# Designing a minibinder for a J domain-containing protein

The target is a J domain-containing protein from Myxococcota.

Target sequence: MSYREARELARLRHELRQRLLSSHGDGAQAVLARFRQAAEVHSSTSPELRGEYERWKLRFELLMNAPRPN

Starting binder sequence: STYVKVALVEDYPELVNDLAKIHPEAKPLVNKLKKLHRKAERKSEKGKSVTPELKKAGKIAKKVVKKFAGSKDLKVRKILILLKHALKAEKEL

A model of the two together, with the target as the first chain:
């Protein structure tokens, strides 16, 4: 993985965190899809990224499906 | 497997760190969780069990959930949902 590609992953992680914790999670699904694509591109050299993607996806689902207060 | 357990130990410090941005009194717990994560990584590289580190990290995460359970802050409540789920996943390992 190149330095540029590693920086892009770090940017995607940061953005996922921001969007998941926002009030409505707006745009989190699009960023999650970009992370999935990166994990697939690097699957042979960085197989742990698939596991990381699955953890992000689970976080997204838990927060988007959580009951609203009231 | 050990890789899954190390990933779970990594989740705890990340979640509690986000909490500490809202509640700085949680920062000492973040430092403890980061130390456990680094120890788990070293042990995993040597093929050793990381179950002790996972259990210690889970105890800290339980303290965090209890301490902040009454919060009305939406970000805090989301963090607690994720911590509770990680604790459930740990229990099933």
């Amino acid at each position: 993985m190149s330095y540029r590609e590693a920086r892009e992953l770090a940017r995607l992680r940061h953005e996922l965190r921001q969007r998941l914790l926002s009030s409505h999670g707006d745009g989190a699904q699009a960023v999650l899809a970009r992370f999935r694509q990166a994990a697939e591109v690097h699957s042979s050299t960085s197989p742990e990224l698939r596991g990381e993607y699955e953890r992000w996806k689970l976080r997204f689902e838990l927060l988007m499906n959580a009951p609203r207060p009231n | 497997s050990t890789y899954v357990k190390v990933a779970l130990v990594e989740d705890y410090p990340e979640l509690v760190n986000d909490l500490a941005k809202i509640h700085p009194e949680a920062k000492p717990l973040v430092n403890k969780l980061k130390k456990l994560h680094r120890k788990a990584e070293r042990k995993s590289e040597k093929g050793k069990s990381v179950t002790p580190e996972l259990k210690k990290a889970g105890k800290i995460a339980k303290k965090v959930v209890k301490k902040f359970a009454g919060s009305k802050d939406l970000k805090v409540r989301k963090i607690l949902i994720l911590l509770k789920h990680a604790l459930k996943a740990e229990k099933e390992l």

Every structure and effect described here comes from computational prediction, not measurement.

## Helices 1 and 4 around the target's Leu21 and Arg59

Q: Binder Asp18, in helix 1, forms a salt bridge with target Arg17 and rests against Leu21. Is Asp18Glu positive, negative or null for predicted affinity?

A: Positive, most likely, so this mutant becomes the baseline. Glu18 keeps the Leu21 contact and trades the salt bridge for a hydrogen bond to target Gln18, probably thanks to its longer reach. Binder Leu82 also gains contact with Leu21, while binder Glu14 loses its bridge to Arg17.

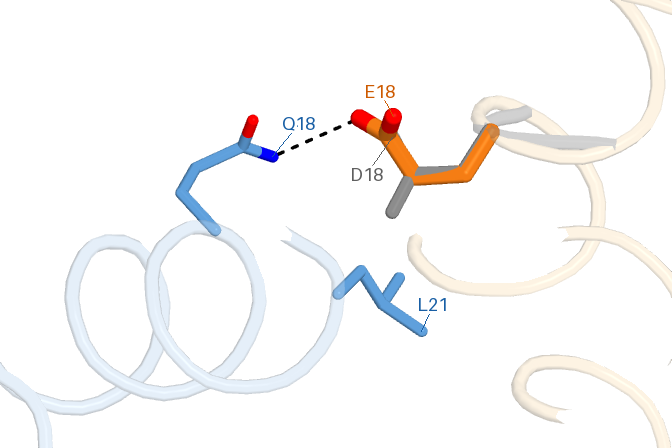
Asp18Glu near target Gln18 and Leu21, with the old binder laid onto the new pose, the old side chain gray, the new one orange and target residues blue. Each close-up shows one of several predicted models, with close polar atoms joined by dashes; the description keeps to bonds found in a majority of the models.

Q: Binder Leu82, in helix 4, nestles against target Leu21, Arg59 and Leu63. Does Leu82Arg give better predicted affinity than the baseline?

A: No, far poorer, and it is dropped. The mutant cannot be placed reliably on the target. A positive charge probably suits neither the two leucines nor the like-charged Arg59.

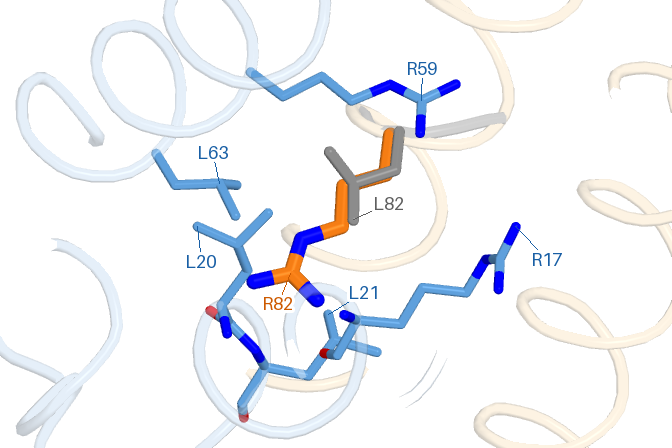
Leu82Arg laid onto the earlier pose, with target Arg17, Leu20, Leu21, Arg59 and Leu63.

Q: Binder Leu15, in helix 1, only grazes target Leu21. Imagine changing nothing but Leu15Ile. How would affinity compare?

A: It is predicted to be lower, so leucine stays. Ile15 brushes target Arg59 instead. Such faint contacts explain little, though isoleucine's branching near the backbone may suit the helix less well.

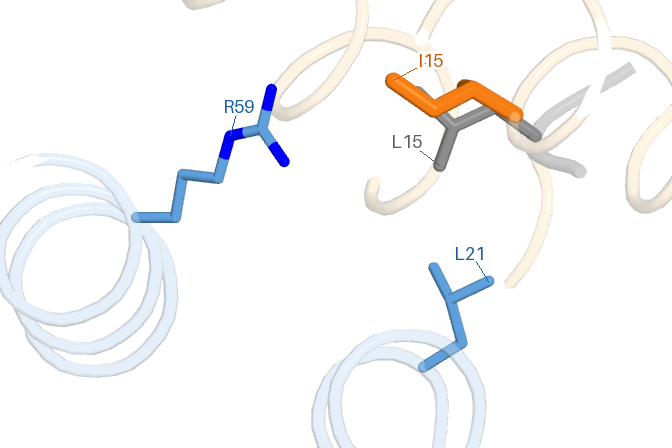
Leu15Ile with target Leu21 and Arg59.

Q: Binder His85, in helix 4, touches target Arg55, Leu58, Arg59 and Leu62 and hydrogen-bonds to Arg59. How does His85Ser alter recognition?

A: Predicted recognition improves, and the replacement is kept. Ser85 retains only the contact and hydrogen bond with Arg59. A small polar side chain may let the helix settle more comfortably than the ring does.

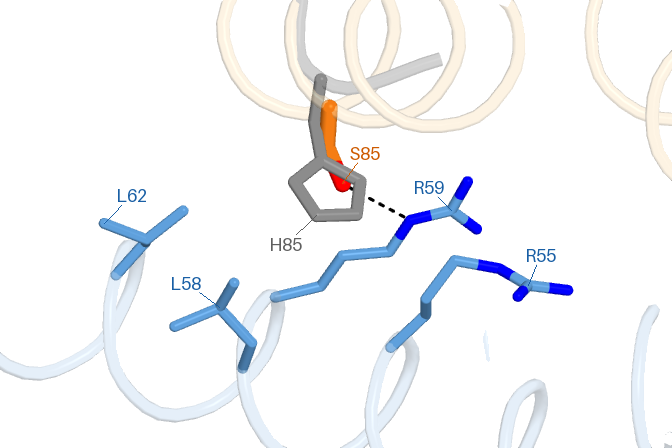
His85Ser with target Arg55, Leu58, Arg59 and Leu62.

Q: In this baseline, binder Leu82 touches target Leu20 as well as Leu21, Arg59 and Leu63. What verdict describes the binding consequence of Leu82Arg here?

A: Decline, predicted to be steep, so Leu82 stays. Again no dependable binding mode emerges. The smaller neighbour at position 85 apparently does not make this greasy patch hospitable to arginine.

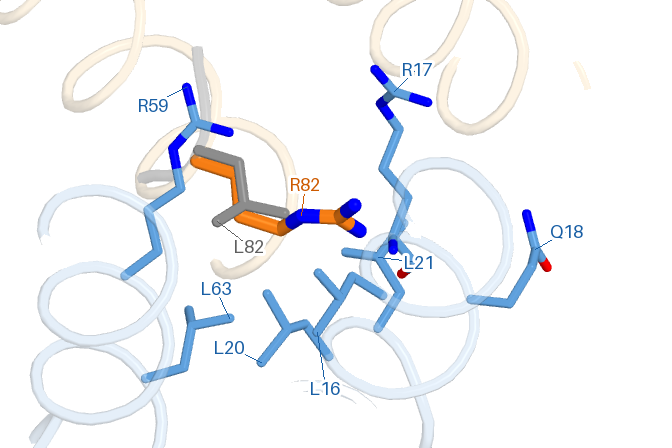
Leu82Arg laid onto the earlier pose, with target Leu16, Arg17, Gln18, Leu20, Leu21, Arg59 and Leu63.

## The acidic face of helix 1 and the start of helix 4

Q: Binder Glu14, in helix 1, lies against target Arg17. Would Glu14Asp bind more weakly or more strongly than the baseline?

A: Much more weakly, by prediction, and it is set aside. Asp14 keeps the contact and even forms a salt bridge with Arg17, but binder Tyr3 loses touch with target Leu49. The shorter side chain may shift helix 1, at a cost the bridge cannot repay.

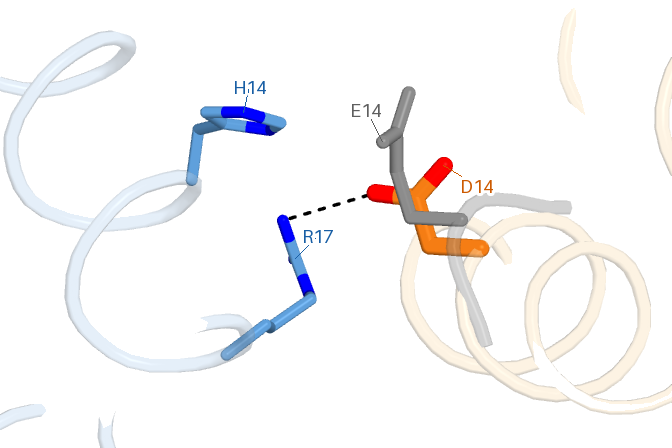
Glu14Asp with target His14 and Arg17.

Q: Binder Arg77, in helix 4, has no lasting contact with the target. How would you rate Arg77Met for affinity?

A: Positive in the prediction, and it joins the baseline. Met77 makes no lasting contact either, but binder Leu15 now meets target Arg17, and the Leu82 backbone hydrogen-bonds to Arg59. The benefit looks indirect, perhaps from removing positive charge near an arginine-rich surface.

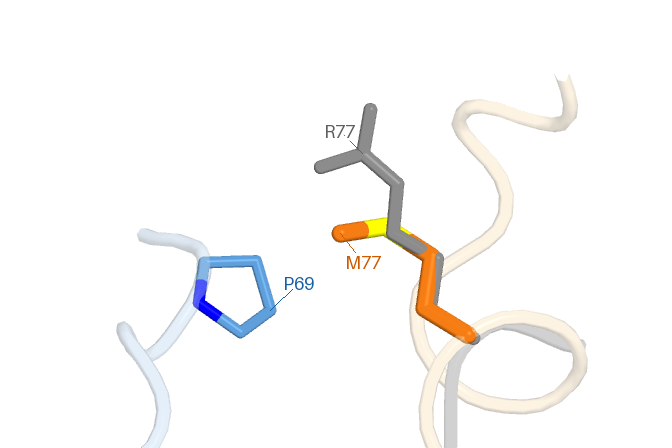
Arg77Met with target Pro69.

Q: Binder Glu10, in helix 1, just reaches target Arg13 and Arg17. Does Glu10Tyr give better affinity?

A: No, predicted affinity is far poorer, so Glu10 remains. Tyr10 merely skims Arg17, and binder Leu82 and Ser85 lose their hydrogen bonds to Arg59. The negative charge probably helps position the binder even without close contact.

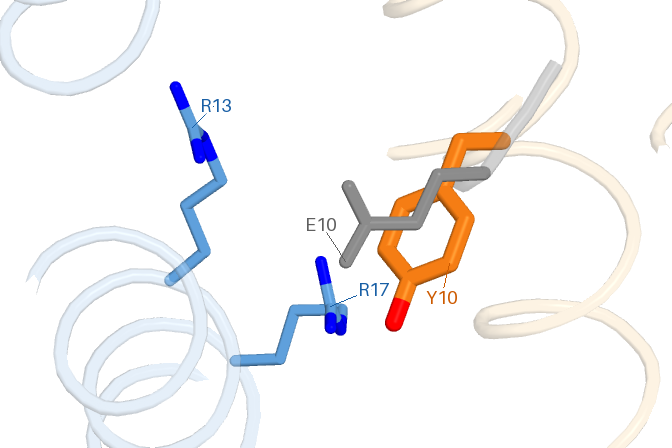
Glu10Tyr with target Arg13 and Arg17.

Q: Binder Leu74, at the start of helix 4, leans on Pro69 in a target loop. Picture a mutant differing only by Leu74Asn. How would its affinity compare?

A: It is predicted to be higher, and Asn74 is carried forward. The Pro69 contact fades to a light touch, while distant binder Ser1 gains a hydrogen bond to target Glu48. A polar residue may suit this edge of the interface and allow a small repositioning.

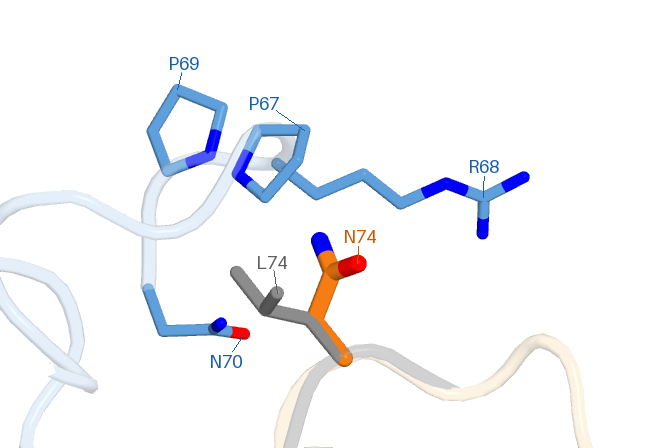
Leu74Asn with target Pro67, Arg68, Pro69 and Asn70.

## Helix 2 and the loop before helix 4

Q: Binder Asn31, in helix 2, forms no persistent target contact. How does Asn31Lys alter recognition?

A: Predicted recognition is about the same, so the baseline keeps Asn31. Lys31 also stays clear of the target, which probably explains the tolerance.

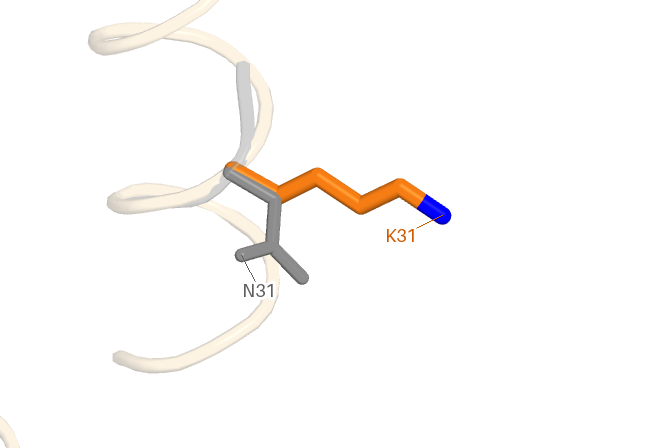
Asn31Lys, with no target residue close enough to be drawn.

Q: Binder Asp73, in the loop before helix 4, also lacks a persistent target contact. What does Asp73Gln do to binding?

A: Decline, a large one in the prediction, and it is discarded. Gln73 makes no regular contact either. Binder Lys78 gains target Leu21, but binder Tyr3 loses its packing with Met1 and Glu52, and binder Glu10 loses a salt bridge the baseline now makes to Arg13. Aspartate often caps the start of a helix, so it may support the binder's shape.

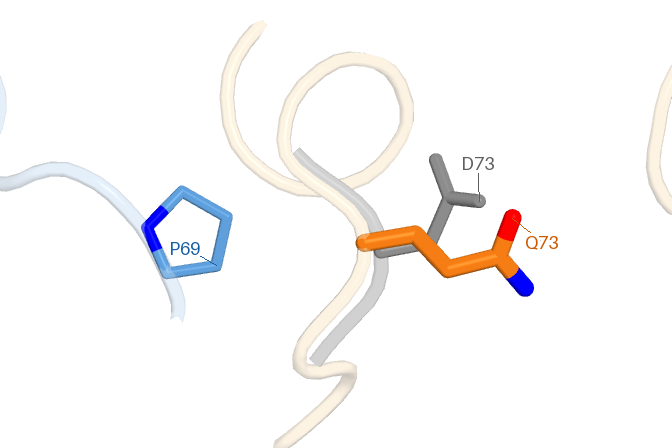
Asp73Gln with target Pro69.

## Along the target's Arg13, Arg17 and Leu21

Q: Binder Glu14 now hydrogen-bonds to target His14 while lying against Arg17. Would Glu14Tyr bind more weakly or more strongly?

A: Much more weakly, the prediction suggests, so Glu14 stays. Tyr14 still touches Arg17 but hydrogen-bonds to the backbone of target Gln18 instead. The binder-to-target pairs Ser1–Glu48, Tyr3–Met1 and Glu10–Arg13 come apart. Taken with Glu14Asp, this suggests that glutamate's particular length and shape matter.

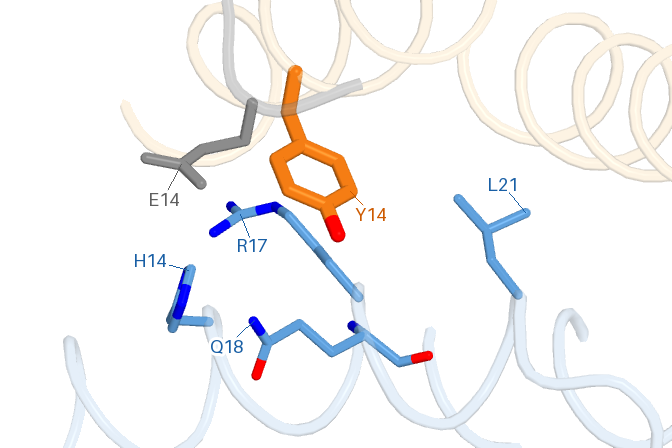
Glu14Tyr with target His14, Arg17, Gln18 and Leu21.

Q: Binder Glu10 now forms salt bridges with target Arg13 and Arg17. Is Glu10Trp positive, negative or null for affinity?

A: Strongly negative, as modelled, and it is not kept. Trp10 only brushes Arg17. Binder Lys78 gains target Leu21, but hydrogen bonds from binder Ser1, Tyr3 and the Leu82 backbone vanish. Like tyrosine, tryptophan seems unable to stand in for an acid facing two arginines.

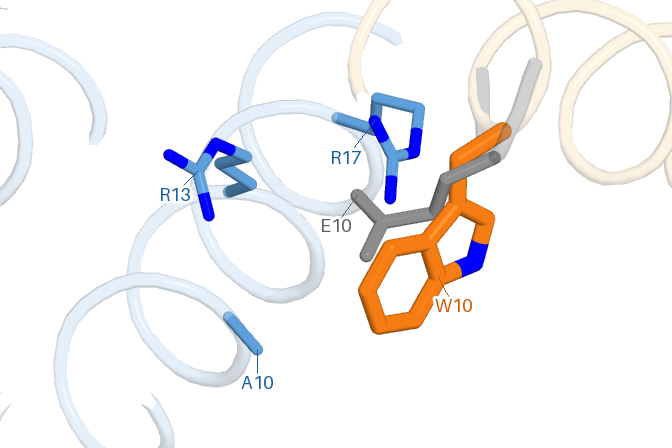
Glu10Trp with target Ala10, Arg13 and Arg17.

Q: Binder Leu82 sits against target Leu21, Arg59 and Leu63, with its backbone hydrogen-bonded to Arg59. Does Leu82His improve affinity?

A: No, it is expected to be far poorer, and the baseline stands. The complex has no trustworthy modelled arrangement. Histidine is usually uncharged, so polarity or poor shape may be enough to spoil this site.

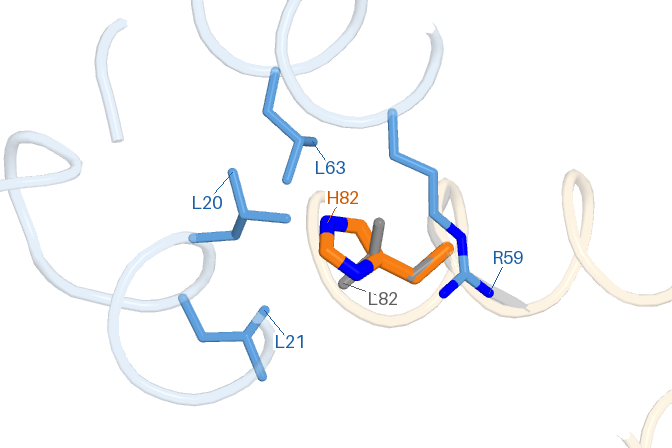
Leu82His laid onto the earlier pose, with target Leu20, Leu21, Arg59 and Leu63.

Q: Suppose that same Leu82, between the target's leucines and Arg59, undergoes Leu82Lys instead. How would affinity compare?

A: It is predicted to be much lower, so leucine is retained. The mutant's placement is again uncertain. Lysine's hydrocarbon stem ends in a charge and, like arginine and histidine, probably cannot supply the nonpolar fit needed.

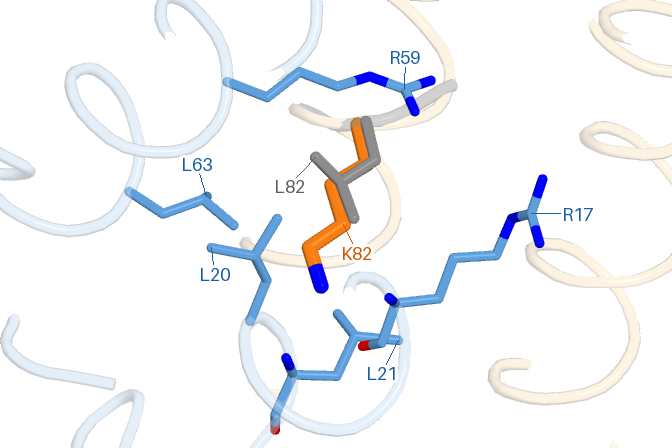
Leu82Lys laid onto the earlier pose, with target Arg17, Leu20, Leu21, Arg59 and Leu63.

Q: Binder Glu18 hydrogen-bonds to target Gln18 and touches Leu21. How does Glu18Asp, which restores the starting residue, alter recognition?

A: Predicted recognition worsens sharply, and Glu18 stays. No reliable complex emerges, although aspartate made contacts in the starting design. The intervening replacements may have left the binder more dependent on glutamate's reach.

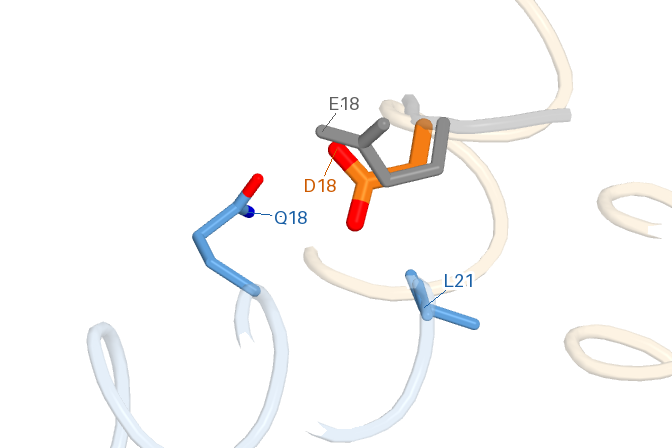
Glu18Asp with target Gln18 and Leu21.

## The interface as a whole

The best design carries Asp18Glu, Leu74Asn, Arg77Met and His85Ser. It is predicted to bind far better than the starting design, with a confidently modelled interface.

Final binder sequence: STYVKVALVEDYPELVNELAKIHPEAKPLVNKLKKLHRKAERKSEKGKSVTPELKKAGKIAKKVVKKFAGSKDNKVMKILILLKSALKAEKEL

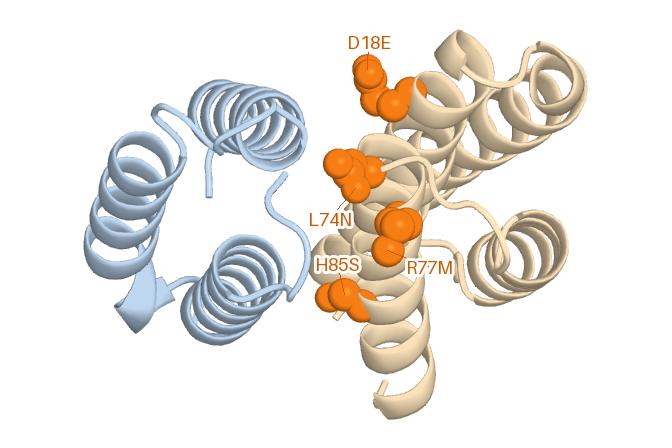
The final complex, with the target pale blue, the binder pale orange and side chains that differ from the start as orange spheres.

The predictions favor a nonpolar core on helix 4, with binder Leu82 against target Leu21, Arg59 and Leu63, flanked by binder Ile79 and Ile81. They prefer a small hydrogen-bonding serine at position 85, asparagine at 74 and methionine at 77.

On helix 1, they favor acids facing the target's basic and polar residues: binder Glu10 for Arg13 and Arg17, Glu14 for His14, and Glu18 for Gln18. Binder Asp11, never varied, bridges to Arg17 and Arg59, while binder Ser1, Tyr3 and Val4 meet the region around target Glu48 and Glu52.

The predictions argue against charged or polar residues at binder position 82, aromatics at 10 and 14, aspartate at 14 and 18, and isoleucine at 15. They also favor keeping Asp73, even though it makes no lasting contact with the target.